Mutating an antibody against a bacterial DUF721 protein

The target is a bacterial DUF721 domain-containing protein, and the sequence used may cover just one domain of it: MPFFTVKKVMAQVLKEYNLADDVETCRIFSKWKEIVGERIAEHTNPVRVRERILYVEVDDPLWLAQMKYMKEEILLKIEGMVKGGVIRDIRFFLHHA

The binder is an antibody Fv, made of heavy-chain and light-chain variable domains, and it starts as: VH: QVQLTESGPGLVAPSQSLSITCTVSGFSLTSYAVHWVRQPPGKGLEWLVVISGDGFTLYNSALKSRLSISKDNSKSQVFLKMNSLQTDDTAMYYCARGRLMDYWGQGTTLTVSS VL: DIELTQSPATLSVTPGDSVSLSCRASQSIDDTLHWYQQKSHESPRLLIKYADDLESGIPSRFSGSGSGTDFTLSINSVETEDFGMYFCQQQYEPPYTFGGGTKLEIK

The predicted pose of the binder on its target:
Amino acid sequence: MPFFTVKKVMAQVLKEYNLADDVETCRIFSKWKEIVGERIAEHTNPVRVRERILYVEVDDPLWLAQMKYMKEEILLKIEGMVKGGVIRDIRFFLHHA
Amino acid sequence: QVQLTESGPGLVAPSQSLSITCTVSGFSLTSYAVHWVRQPPGKGLEWLVVISGDGFTLYNSALKSRLSISKDNSKSQVFLKMNSLQTDDTAMYYCARGRLMDYWGQGTTLTVSS
Amino acid sequence: DIELTQSPATLSVTPGDSVSLSCRASQSIDDTLHWYQQKSHESPRLLIKYADDLESGIPSRFSGSGSGTDFTLSINSVETEDFGMYFCQQQYEPPYTFGGGTKLEIK
């Protein structure tokens, strides 16, 4: 098989994989309340996924501190609702105006 | 110190049910998930089920019709029930803590034999 | 279900040798591949998470690599306490399957 043909096939696979990740990312955002529950969803907002890290905005320093203890449980629920390769970590940060 | 201990009946006849208990210490069941994994004698590991801190569960689909997981947070106990046992359910049964299974119990042996 | 194929089934070595153990997934699982060690008559022990992230307390002679479908666990200069079974596990999607294992034994 020519090297060019193999390289082209690999590029198409990577592009398709990235599109599949975008769909799964949208599912995480749309299902955020189901994943974390209504109380937590009122204080948090997922804003983006970059390099399989989910960035979540938090509106209160006390909630920010609490969210660190909940990270592993949130990841487990995400893995049950989407494929595990989409998200490997969550970073919580305080909302800034 | 984190510790998990499995306990069960040891020997069970075919077609009966398994009930095994994982008793934990050194952490709260409300903060950590617990998995069940089994290992037939001289063979590899098979993941069965997980229960999260808030009670969310995921089952191995091949066994879901026969498996049930529950827990009692106040007693620090996780329960695995498996129905319709066959001889190929003979294995060591482990519980393990956390999403990534960073601490394991010593295991409890189940033998299914007539 | 995602199948993990480990090779070789058995690897016989002398202490001090460097070895590599292979795990191949039936589909891409990105880096969601974890490695466990199980010594004789013991419970499994987490060695490496996410293909290459060494668990705290594990000796640095252990390392992992790979992404997609092909993964490798490497042990630089095997020590006598390293003999036993090694399992890979995927956590890409349930069921969170394990490989069949590689037995590392003394030659």

The site is a helical stretch of the target from M70 to M81, together with the loop residues R52, G84, G85 and R88. Numbering runs sequentially along each chain, without an antibody numbering scheme. All structures and binding effects here are computed, not measured. Each variant is made from, and compared with, the template, meaning the best design up to that point.

What does heavy-chain D54E do? In the starting design, this CDR-H2 aspartate forms a salt bridge with the target's K77 but sits near the like charge of E73. The variant is expected to be a stronger binder and becomes the template. The glutamate packs against E73 and makes a backbone hydrogen bond to it. Heavy-chain S52 also gains a hydrogen bond to E73, while heavy-chain A33 loses one. Since the charge is unchanged, the benefit may come from how the loop settles around E73.

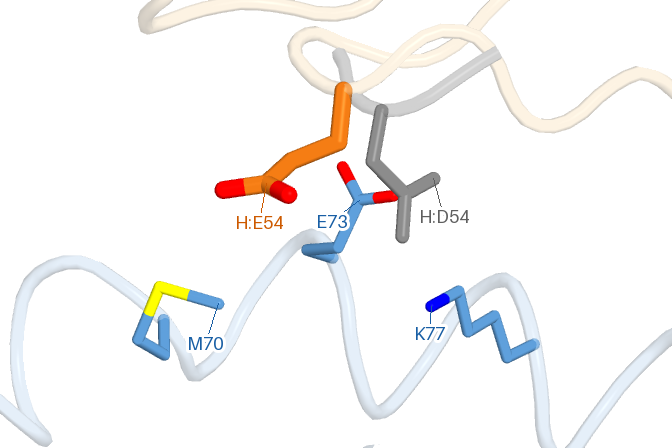
Heavy-chain D54E beside the target's M70, E73 and K77, with the old side chain gray, the new one orange and target residues blue. These views use one predicted model apiece and draw its polar contacts as dashes; the text goes by what most predictions agree on, which may be fewer bonds.

How does heavy-chain R99Y fare? The CDR-H3 arginine lies against the target's E72, L75 and L76, with a backbone hydrogen bond to E72 and a salt bridge to E79. A stronger binder is expected, so the mutation is carried forward. Tyrosine keeps the packing and the backbone bond, and trades the salt bridge for a hydrogen bond and packing with E79. Its ring probably suits the leucines better, while its hydroxyl still gives the carboxylate a partner.

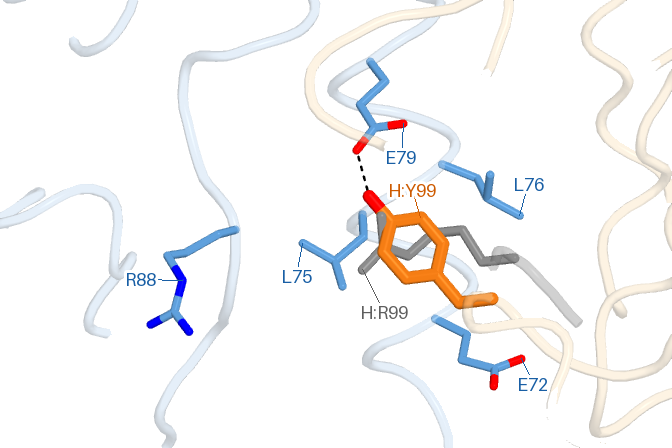
Heavy-chain R99Y with the target's E72, L75, L76, E79 and R88.

What about heavy-chain E54Q? As modelled in the current template, E54 packs on the target's E73 despite their shared charge, makes a backbone hydrogen bond to it and forms a salt bridge with K77. This variant is expected to bind about equally well, and the template stays. Glutamine keeps the packing and backbone bond but has neither the attraction to K77 nor the repulsion from E73. Those two effects may roughly cancel.

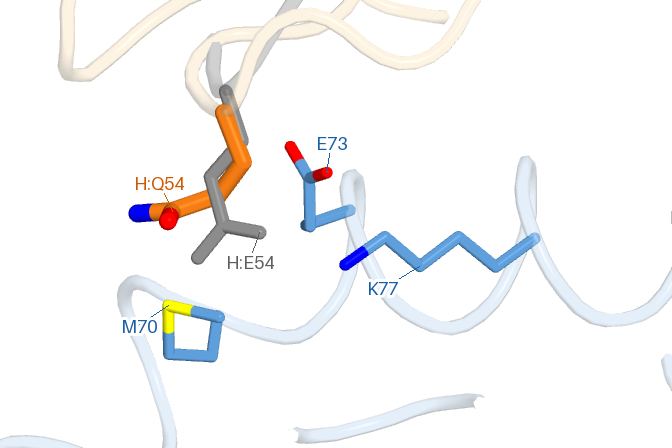
Heavy-chain E54Q with the target's M70, E73 and K77.

What happens with heavy-chain G53R? This CDR-H2 glycine hydrogen-bonds through its backbone to the target's E73. The variant is expected to be a much weaker binder and is dropped. No reliable bound structure emerges, so its contacts are unknown. Arginine might seem a natural partner for glutamate, but a backbone this close to the target may leave no room for a large side chain.

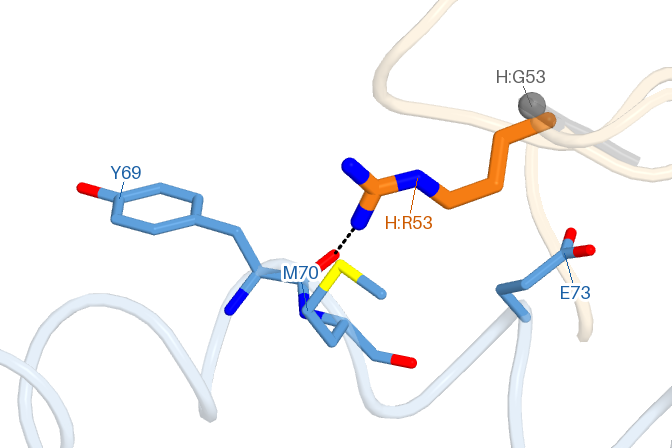
Heavy-chain G53R with the target's Y69, M70 and E73.

And heavy-chain V50L? The valine, also in CDR-H2, rests against the target's L76. A far weaker binder is expected, and valine stays. Again, the complex cannot be modelled with confidence. Leucine is also hydrophobic, but it is longer and branches farther from the backbone, so it may crowd a contact that valine already fills.

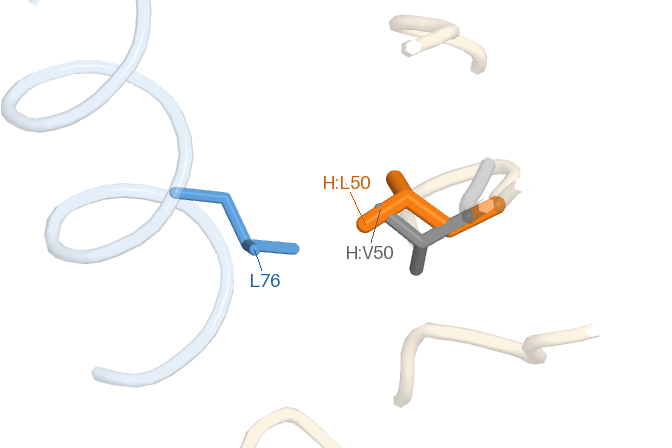
Heavy-chain V50L with the target's L76.

What comes of pairing heavy-chain Y32S with light-chain T32S? The CDR-H1 tyrosine only grazes the target's E72, and the CDR-L1 threonine hydrogen-bonds to R52. Together they yield what is expected to be a stronger binder, which becomes the template. The heavy-chain serine still just brushes E72, and the light-chain serine keeps the bond to R52. These contacts do not explain the gain, and neither mutation can be credited alone.

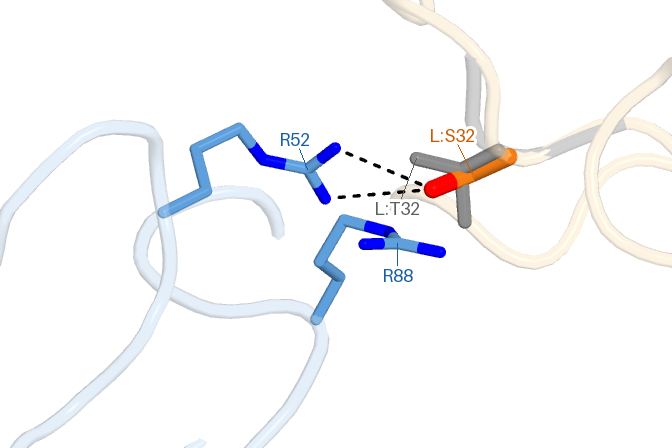
Light-chain T32S with the target's R52 and R88.

How do heavy-chain Y99W and light-chain Y96F work together? Both tyrosines, in CDR-H3 and CDR-L3, pack on and hydrogen-bond to the target's E79, and heavy-chain Y99 also contacts E72, L75 and L76. The pair is expected to make a much weaker binder and is discarded. There is no trustworthy model of the complex. Removing both hydroxyls may leave E79 short of partners, and tryptophan may be too bulky, but the effects cannot be separated.

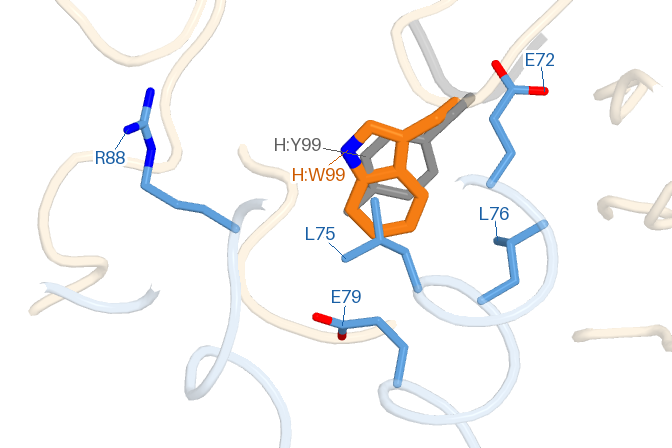
Heavy-chain Y99W with the target's E72, L75, L76, E79 and R88.

What does heavy-chain Y99R do in this template? It puts the starting arginine in place of the tyrosine that spans the target's E72, L75, L76 and E79. The result is expected to be a far weaker binder, so tyrosine remains. Arginine restores the salt bridge to E79 but does not pack against it, and light-chain Y92 and E93 lose contact with R52 and G84, respectively. As in the earlier swap, the ring's fit seems to be worth more than the charge pair.

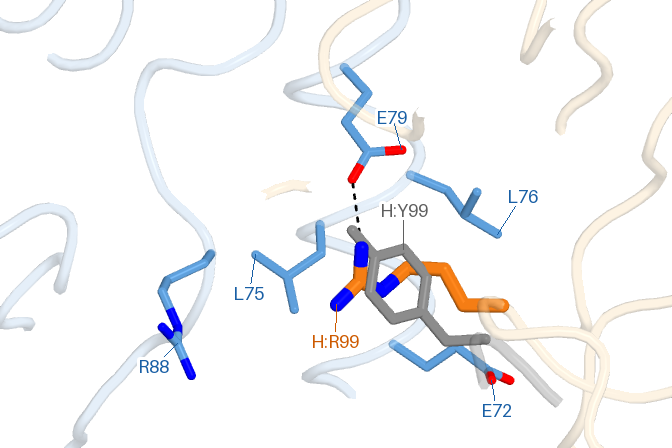
Heavy-chain Y99R with the target's E72, L75, L76, E79 and R88.

What is the effect of heavy-chain L58N? This CDR-H2 leucine makes only glancing contact with the target's L76, E79 and G80. Expected binding is essentially unchanged, and the template is kept. Asparagine merely skims G80. The position probably lies at the rim of the interface, where exchanging a hydrophobic side chain for a polar one matters little.

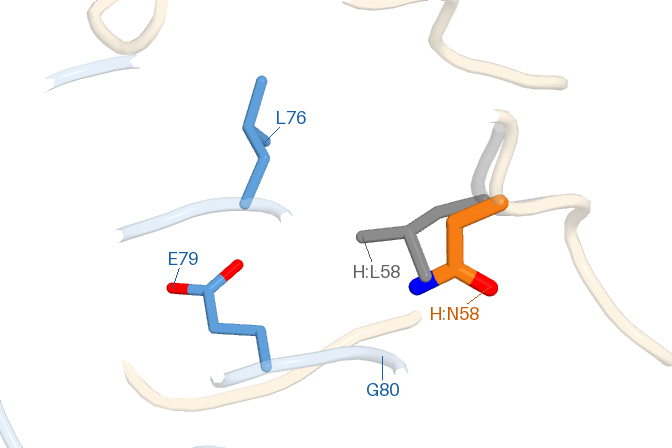
Heavy-chain L58N with the target's L76, E79 and G80.

How does light-chain Y96L turn out? The tyrosine packs against the target's E79 and hydrogen-bonds to it. This variant is expected to be a much weaker binder and is set aside. Leucine finds no consistent contact with the target, and heavy-chain F56 loses its packing on M81. Light-chain position 96 appears to need both the reach and the hydroxyl of tyrosine, which also fits the earlier variant containing Y96F.

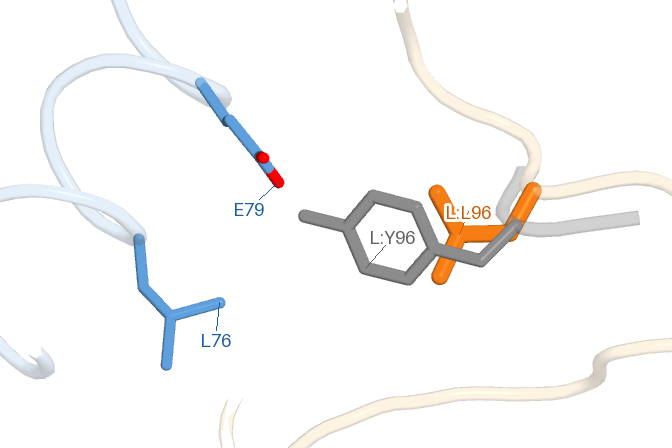
Light-chain Y96L with the target's L76 and E79.

What about light-chain Y92D? This CDR-L3 tyrosine packs on the target's R52 and G85 and forms a backbone-to-backbone hydrogen bond with G85. A much weaker binder is expected, so the tyrosine stays. Aspartate keeps only the backbone bond and forms no salt bridge with R52. Light-chain D30 loses its own salt bridge to R52, and light-chain D31 and E93 lose packing. The ring probably helps seat this whole patch in a way that another negative charge cannot.

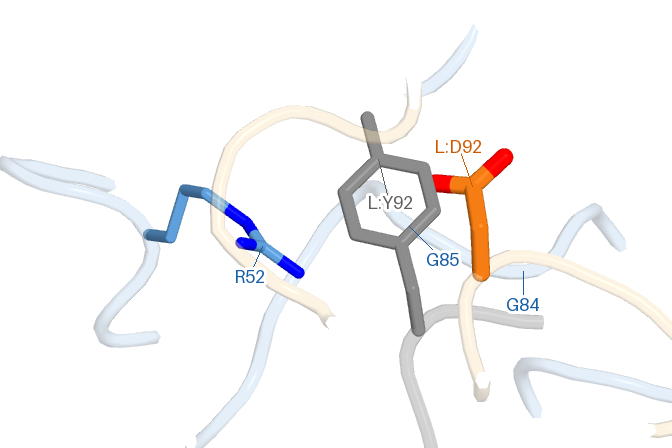
Light-chain Y92D with the target's R52, G84 and G85.

What happens when heavy-chain F56T is combined with light-chain E93Q? The CDR-H2 phenylalanine covers the target's L76, K77, G80 and M81, while the CDR-L3 glutamate rests on G84. The combination is expected to be a weaker binder and is not kept. Threonine gains a hydrogen bond to E73 but packs only on K77, and glutamine still touches G84. Lost hydrophobic coverage is the likelier cause, though this variant does not isolate it.

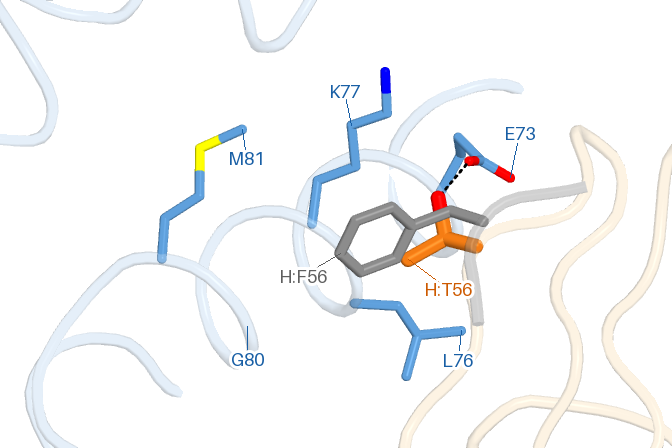
Heavy-chain F56T with the target's E73, L76, K77, G80 and M81.

And light-chain Y50D? The CDR-L2 tyrosine lies against the target's R88. The variant is expected to be a far weaker binder, leaving the template as it is. Aspartate makes no lasting target contact, and light-chain D31 also stops packing on R88. A broad ring can lie along an arginine side chain, whereas the short acid may simply fail to reach it.

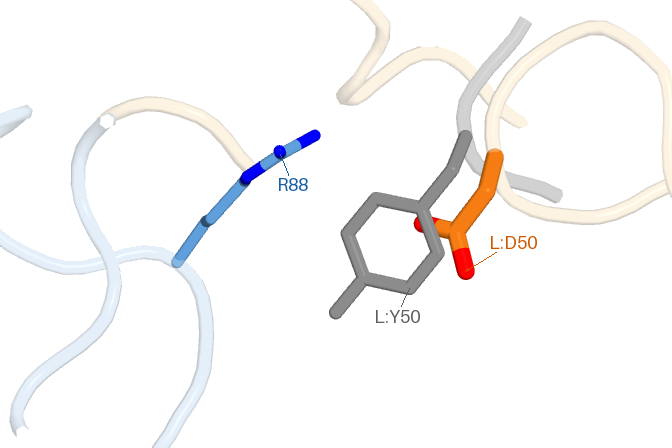
Light-chain Y50D with the target's R88.

What do heavy-chain E54N and F56E do together? E54 contacts the target's E73 and forms a salt bridge with K77, while F56 packs across L76, K77, G80 and M81. This pair is expected to give a much weaker binder and is dropped. Asparagine adds a hydrogen bond to E73, and the new glutamate takes over the salt bridge to K77. Contact with L76, G80 and M81 is lost at position 56, and the polar bonds apparently do not make up for it.

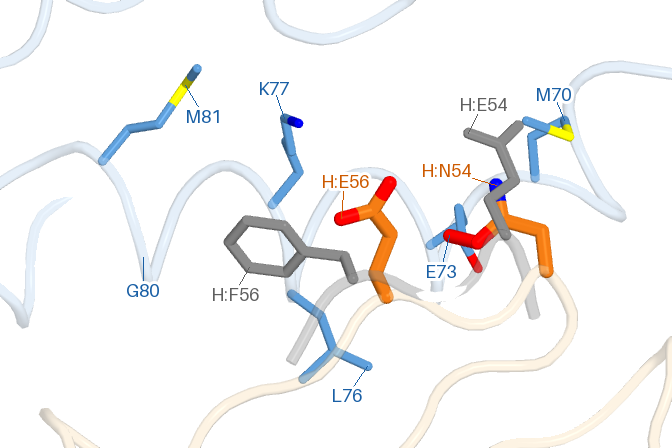
Heavy-chain E54N and F56E with the target's M70, E73, L76, K77, G80 and M81.

How does heavy-chain F56E fare alone? It replaces the same ring over the target's L76, K77, G80 and M81, with heavy-chain E54 left in place. A much weaker binder is again expected, and phenylalanine stays. The glutamate only packs on K77, without a salt bridge. This mutation is therefore enough for a large predicted loss, probably because it puts a charge where the helix offers a mostly nonpolar surface.

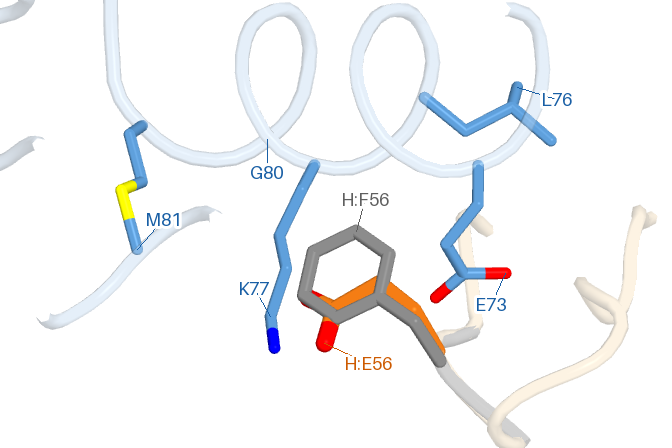
Heavy-chain F56E with the target's E73, L76, K77, G80 and M81.

What comes of heavy-chain E54S with heavy-chain Y99R? The glutamate contacts the target's E73 and K77, and the tyrosine contacts E72, L75, L76 and E79. The variant is expected to be a weaker binder and is not adopted. Serine hydrogen-bonds to E73 but lacks the K77 salt bridge, arginine pairs with E79, and heavy-chain V50 loses contact with L76. The predicted loss is smaller than with Y99R alone, which suggests that arginine is the liability and serine may soften it.

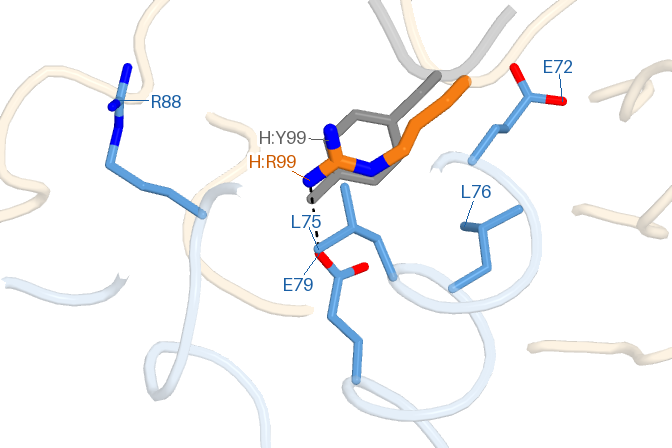
Heavy-chain Y99R with the target's E72, L75, L76, E79 and R88.

Which design comes out best? It carries heavy-chain Y32S, D54E and R99Y with light-chain T32S. Its interface is modelled with confidence, and it is expected to be a much stronger binder than the starting design: VH: QVQLTESGPGLVAPSQSLSITCTVSGFSLTSSAVHWVRQPPGKGLEWLVVISGEGFTLYNSALKSRLSISKDNSKSQVFLKMNSLQTDDTAMYYCARGYLMDYWGQGTTLTVSS VL: DIELTQSPATLSVTPGDSVSLSCRASQSIDDSLHWYQQKSHESPRLLIKYADDLESGIPSRFSGSGSGTDFTLSINSVETEDFGMYFCQQQYEPPYTFGGGTKLEIK

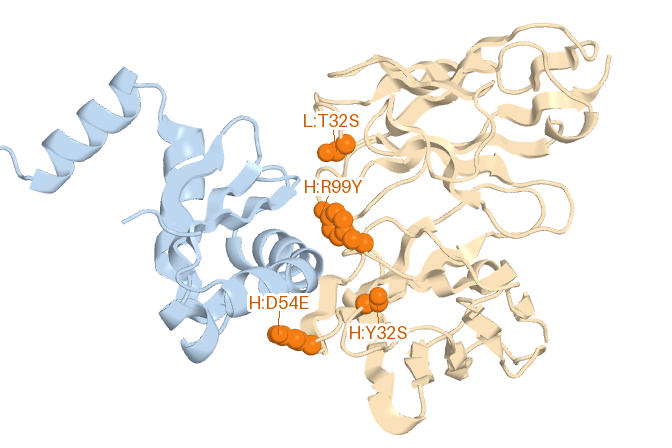
The final complex, with the target pale blue, the binder pale orange and the side chains that differ from the start as orange spheres.

What does this target want from a binder? Along its helix, the predictions favor aromatic side chains: tyrosines at heavy-chain 99 and light-chain 96 that both pack on and hydrogen-bond to E79, and phenylalanine at heavy-chain 56 over L76, K77, G80 and M81. Close to the helix they favor keeping heavy-chain V50 against L76 and G53 beside E73, where the larger residues tried are predicted to cost heavily. Heavy-chain 54 does about equally well with glutamate or glutamine, and heavy-chain 58 with leucine or asparagine.

On the target's loops, the predictions favor light-chain Y92 against R52 and G85 and light-chain Y50 against R88, with light-chain D30 and D31 supplying the salt bridges. Serines at position 32 of both chains are favored as a pair. The main thing to avoid is trading a well-packed ring for a charged side chain just because the target has an opposite charge nearby.